# Fitting a helical minibinder to a Bys1 family protein

A surface made of β-strands and glycine-rich loops poses an awkward chemical problem. It offers only scattered hydrophobic side chains, and every polar group that a binder covers must give up its water and find another partner. The target here, a Bys1 family protein from Hypocreales, presents such a surface to a 94-residue minibinder. All structures and effects on binding described below are computed, not measured.

Target sequence: MVKVLDLVVLGSALSPLASAIGNARVVNNCPFSVTITPVGNGQQFPPHTIAQGGSYSEPFTSDSQSTGRDLKVTVTPGTPANSPHTVFGYTLAGGTIWYNLSDNGGGHPFQGHRLLQASGNPTCPRNDWPNGVQPSGNQVRNCESNDDVTLTLCA

Starting binder sequence: MKFTKTEKKKIRKELLKILKELLEAMLEGDDDKGKKAYNKLKDVAVKTFGVDEAEFNDQVEKYGDFTAKQYHFEGPHHINDLLVILENAEEIED

The two are predicted to dock like this:
């Protein structure tokens, strides 16, 4: 008698309100391939090339010795070592995700193409580069770490 | 570029310490601490790796308002690149 009600109540306790770590995502809407090269803690990780309509995703990552991670984005077949790149930087600190967008390497690989870096939480601030070129001012934002932060290329 | 095993270990330790100091400064909101850590990075990059000092000054001039948050994000771009260079550099005898 009581046991059946207990099972139903336990099932309801598994609500979708449980927190989980979000992902750093790059979505490629551009009419050309891009390559994502993750870099952190002195390591360059294997690159990922994505075609138009593709995406790259990794969980927000940290360790005790390194405090942040860069996703370096180049136009394929460019690499961070030989080409201008845009950098999606992030730092997971407690329940907070800090994120940034910057141009490095002496160029603007996405000039003329809108770049949008936004959290899945619409109340969190975004980096919106309508011409794909880093604007003046501070580009560092933060949000709770349980939502994705997505960089959309050619948004 | 070539380094001994002892030099790689020492330089790696220093760069990782600077990386931690930049994060701590950002989390504490301590702009002076962030600036000091960034200047340590600049010194290592210029003196040990031969990086053009102008690479570090462009960000300050471009944005004009460096806070601990900005130092934390601009510093790691350089640090991670230097660490990759260091790890891939030819190792010579001590």

The binder works mainly through helix 4. Its Phe73 lies on the target's strands, while its His72 and His77 hydrogen-bond to target Thr91 and Asp70, and its Asp81 forms a salt bridge with target Lys72. Each trial is built on and compared with the reference, meaning the best design so far, initially the starting one.

## Trial 1: L23I and L27Y

These two replacements in helix 1 are predicted to be strongly deleterious. In the reference, binder Leu23 grazes target Thr91, and Leu27 sits at the edge of target Ala93 and Trp98. The variant cannot be placed reliably on the target, so its contacts are unknown. A β-branched isoleucine or a bulkier tyrosine could disturb helix packing, but their effects cannot be separated. Both leucines stay.

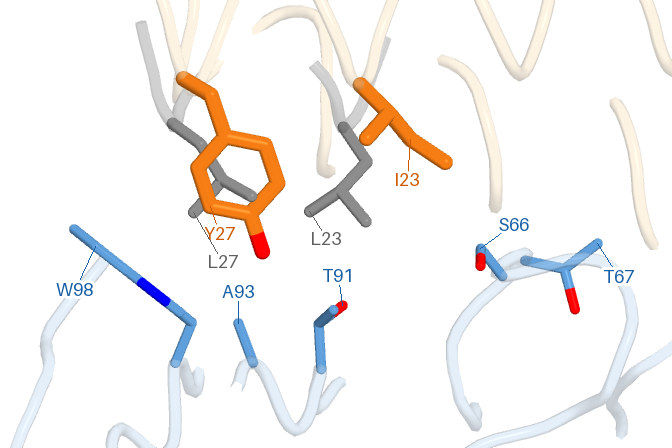
L23I and L27Y near target Thr91, Ala93 and Trp98, with old side chains in gray, new ones in orange and target residues in blue. Each close-up shows one of several predicted models, with close polar atoms joined by dashes; the discussion ignores those that don't recur across predictions.

## Trial 2: K69G and F73Y

This pair in helix 4 underperforms badly in silico and is dropped. Binder Lys69 originally rests against target Trp98 and Val140, while Phe73 covers those two plus Gly89, Tyr90, Tyr99 and Asn100. No dependable pose emerges for the variant. Glycine may loosen the helix, or the tyrosine hydroxyl may not fit where the ring sits.

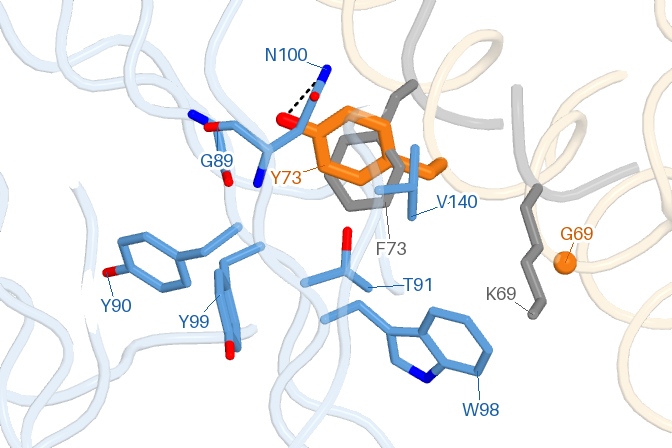
K69G and F73Y beside target Tyr90, Trp98, Asn100 and Val140.

## Trial 3: K20L

Leucine at position 20 of helix 1 is inferior by the score. Binder Lys20 has no persistent target contact, and the variant's placement is uncertain, so contacts do not explain the loss. Lysine is retained.

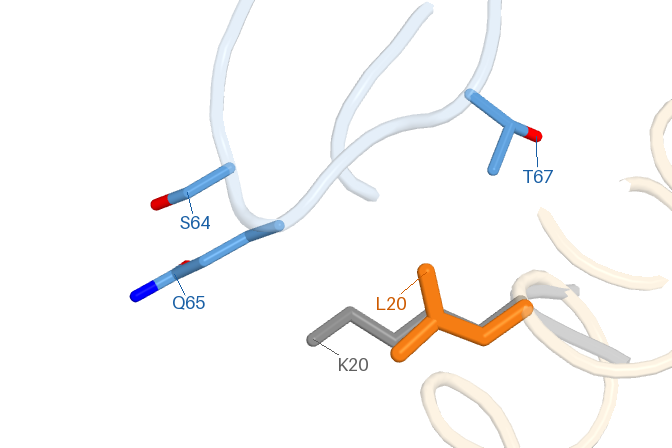
K20L with target Ser64, Gln65 and Thr67.

## Trial 4: D58R

Reversing this charge in helix 3 is predicted to boost binding. Neither Asp58 nor Arg58 touches the target steadily, and the hydrogen bond from binder His77 to target Asp70 disappears, so the contacts offer no reason for the gain. Longer-range electrostatics may contribute. D58R enters the reference.

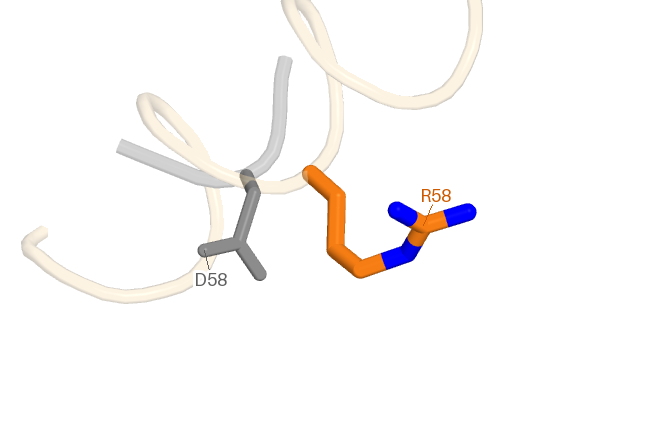
D58R on the binder, with no target residue close enough to draw.

## Trial 5: E55V

Valine here in helix 3 is predicted to diminish binding sharply. Binder Glu55 only brushes target Gly105, and Val55 only brushes Asn104, yet the whole binder shifts. Its His77 gains contacts with target Gly68 and Asp70, but its Met26, Tyr63 and Lys69 lose their packing against Trp98, Gln134 and Val140, respectively. Valine's poor helix propensity may be responsible. Glu55 stays.

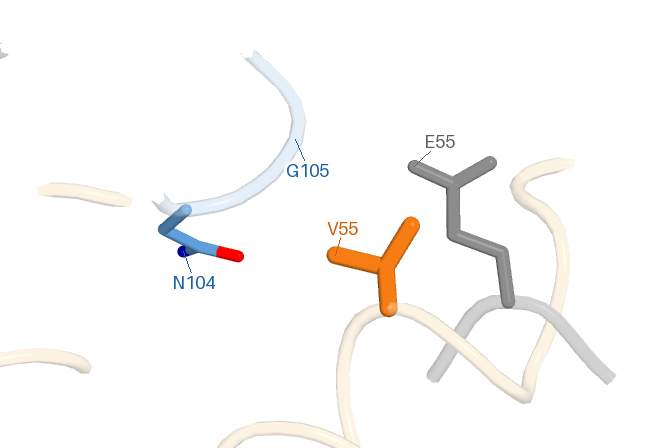
E55V next to target Asn104 and Gly105.

## Trial 6: K69S and V84H

Together, these helix 4 replacements outperform the reference in silico. Binder Ser69 keeps the lysine's contact with target Val140 but gives up Trp98. His84, like the valine before it, only skims the target loop around Gly42 and Gln44, and binder His77 regains its bond to Asp70. A long side chain thus seems unnecessary at position 69, although neither replacement can be credited alone. Both are carried forward.

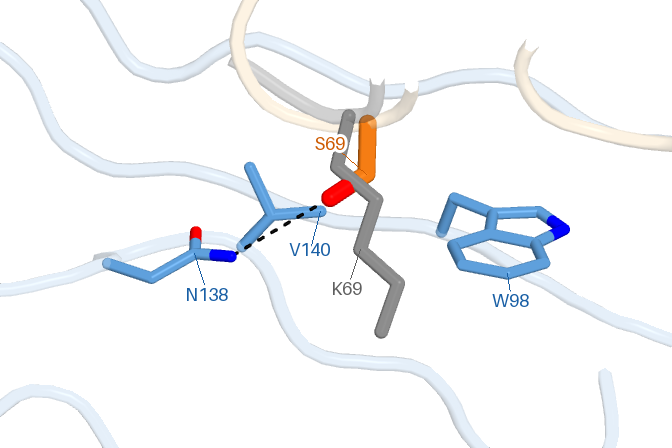
K69S with target Trp98, Asn138 and Val140.

## Trial 7: E74D

Shortening this helix 4 acid is predicted to be neutral. Binder Glu74 hydrogen-bonds to target Ser102 and Asn104 and lies against the latter, whereas Asp74 keeps just the bond to Asn104. Meanwhile, binder His77 trades target Asp70 for His85 and Lys72, which may compensate. The reference keeps glutamate.

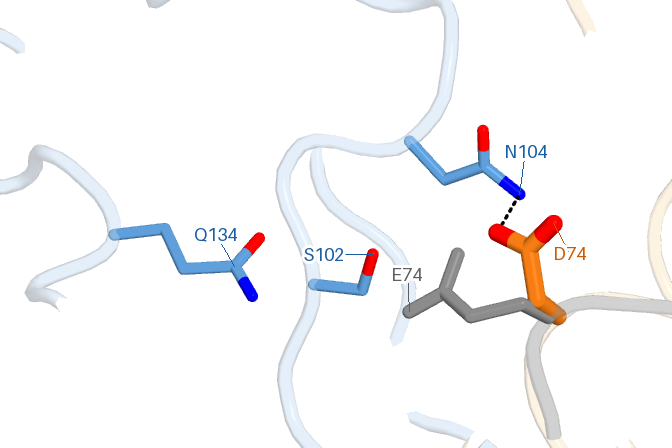
E74D near target Ser102, Asn104 and Gln134.

## Trial 8: E74R

Arginine at the same position underperforms in silico and is not kept. It loses the bonds to target Ser102 and Asn104 and finds no lasting partner, and new packing of binder Leu27 on target Trp98 does not make up the difference. Since either acid serves, this spot probably favors a hydrogen-bond acceptor.

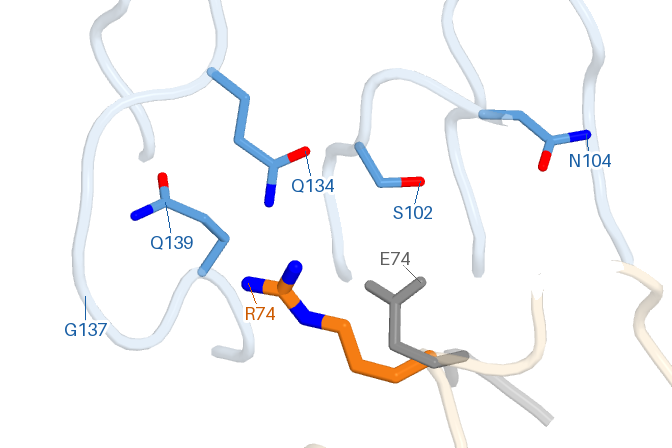
E74R with target Ser102, Asn104, Gln134 and Gln139.

## Trial 9: Q70L

This helix 4 replacement is far inferior by the score. Binder Gln70 lies against target Asn138, while Leu70 holds no steady contact and the binder moves, bringing its Ile79 onto target Thr67. An amide plausibly suits this polar loop better than a hydrocarbon does. Gln70 remains.

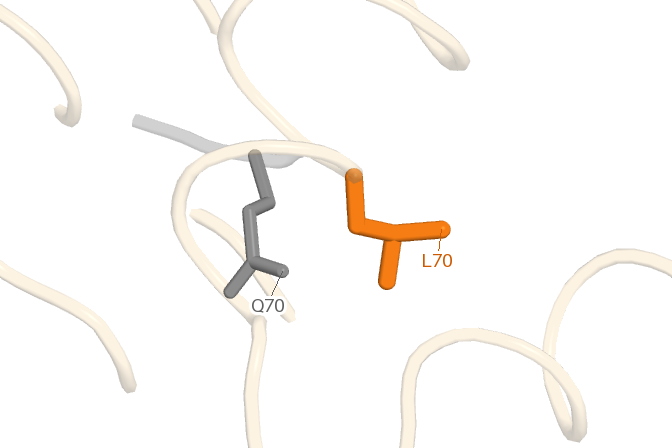
Q70L, with the old binder laid onto the new pose and no target residue near enough to draw.

## Trial 10: F73N

Exchanging the ring for a small amide is predicted to be highly deleterious. Binder Asn73 reaches only target Asn100 and Val140, abandoning Gly89, Tyr90, Trp98 and Tyr99. The pose shifts, and binder Leu23 and Leu27 settle on target Thr91 and Trp98. Gly89, having no side chain, likely leaves a hollow that asparagine cannot fill. Phe73 stays.

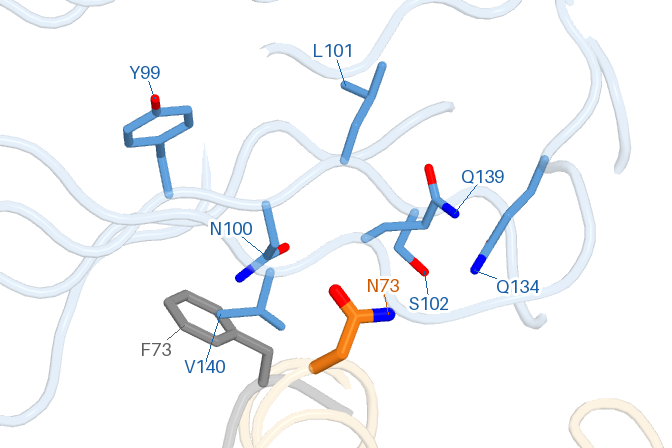
F73N among target Tyr99, Asn100, Leu101 and Val140.

## Trial 11: L19Y

Tyrosine at position 19 of helix 1 is predicted to be beneficial. Where binder Leu19 hardly reaches target Gln65 and Thr67, Tyr19 rests on Thr67 and hydrogen-bonds to the Gly68 backbone. A longer side chain with a polar tip appears to suit this loop. Binder Asn80 also gains bonds to Thr67 and Leu27 meets Trp98, although His77 lets go of Asp70. L19Y joins the reference.

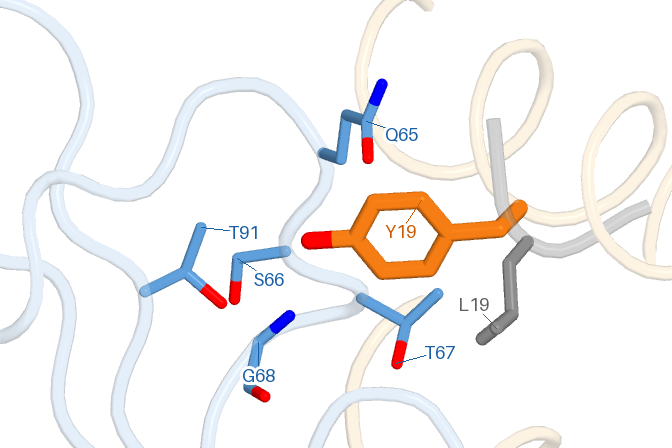
L19Y beside target Gln65, Ser66, Thr67 and Gly68.

## Trial 12: H84M

Methionine at position 84 leaves predicted binding about unchanged. In the current reference, binder His84 touches and hydrogen-bonds to target Gln44. Met84 instead spreads over Val39, Gly42, Gln43 and Gln44, so broader packing seems to offset the lost bond. Histidine is retained.

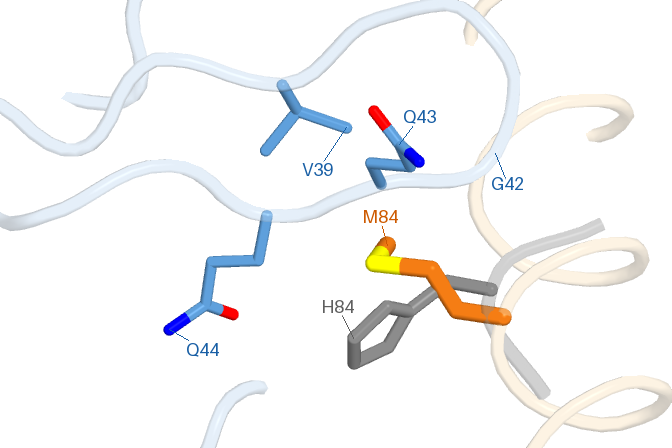
H84M with target Val39, Gly42, Gln43 and Gln44.

## Trial 13: F73Q

Glutamine at position 73 underperforms by a wide margin in silico. It hydrogen-bonds to the backbone of target Leu101 and Gln139 and still touches Asn100 and Val140, but forfeits the ring's contacts with Gly89, Tyr90 and Trp98. Among other rearrangements, binder Thr67 loses its bond to target Asn138. As with asparagine, a polar side chain apparently cannot stand in for the ring, and Phe73 is kept.

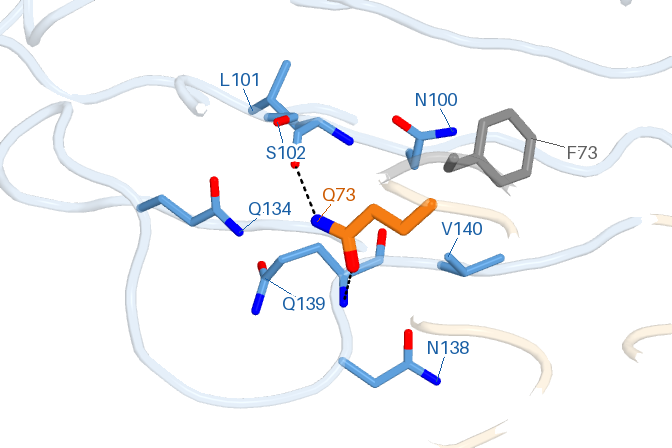
F73Q near target Asn100, Leu101, Gln139 and Val140.

## Trial 14: P76Q

Replacing this helix 4 proline is predicted to boost binding greatly. Binder Pro76 makes no stable contact. Gln76 lies against target Gly68 and hydrogen-bonds to Asp70, Thr91 and the backbone of Arg69 and Tyr90. Its amide both donates and accepts, which likely suits this polar cluster, and removing proline may also improve the helix.

Farther away, binder Arg58 now bonds to the target Asn104 backbone and binder Gln59 to Ser102 and Gln134, while Asn80 loses its bond to the backbone of target Thr67. This variant becomes the reference.

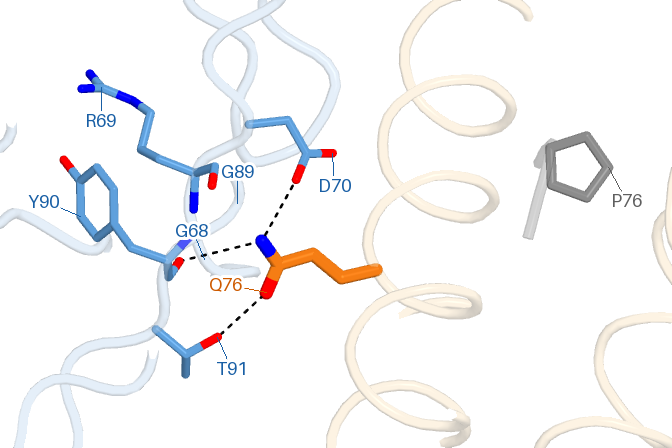
P76Q, with the old binder laid onto the new pose, among target Gly68, Arg69, Asp70, Tyr90 and Thr91.

## Trial 15: N80Y

Tyrosine at position 80 of helix 4 is level with the reference by the score. Binder Asn80 touches target Val39 and Gly40 and hydrogen-bonds to Thr67, Asp70 and the backbone of Asn41 and Gly68. Tyr80 keeps only the Gly68 bond but extends its packing to Asn41, Gly68 and Arg69, while binder Tyr19 loses its own bond to Gly68. The gains and losses seem to cancel, and Asn80 stays.

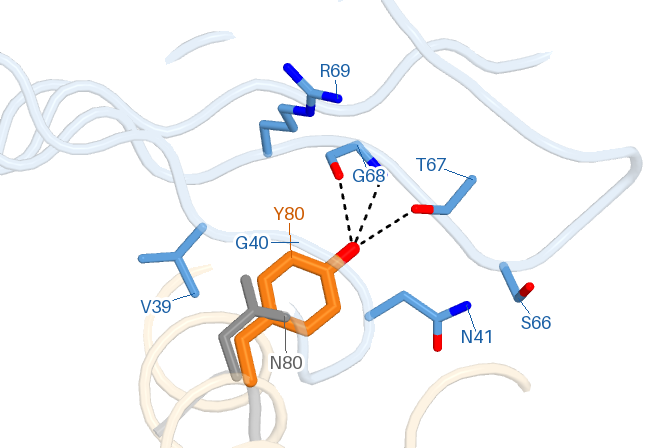
N80Y with target Val39, Gly40, Asn41, Gly68 and Arg69.

## The design with L19Y, D58R, K69S, P76Q and V84H

The best design overall comes from trial 14. It is far superior to the start by the score, and its interface is predicted with confidence.

Final binder sequence: MKFTKTEKKKIRKELLKIYKELLEAMLEGDDDKGKKAYNKLKDVAVKTFGVDEAEFNRQVEKYGDFTASQYHFEGQHHINDLLHILENAEEIED

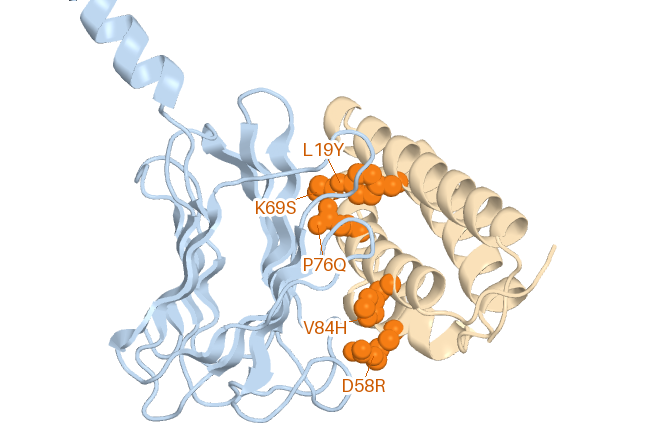
The final complex, with the target in pale blue, the binder in pale orange and side chains that differ from the start as orange spheres.

## What this target wants from a binder

The predictions favor a hydrophobic anchor surrounded by polar contacts. On binder helix 4, Phe73 covers the strands around target Gly89 and Trp98, and Gln76 bonds to Asp70, Thr91 and nearby backbone. An acid at position 74 meets target Asn104, and Gln70 lies against Asn138. From helix 1, Tyr19 engages the target loop at Thr67 and Gly68, while Met26 and Leu27 flank Trp98.

There is more freedom at binder positions 80 and 84, where packing and hydrogen bonding are predicted to serve about equally, and serine is accommodated at 69. The predictions disfavor amides at 73, arginine at 74 and leucine at 70, as well as the pairs L23I with L27Y and K69G with F73Y. They also warn against treating peripheral positions as free: the hydrophobic replacements of binder Lys20 and Glu55 are both predicted to be costly, despite little or no contact with the target.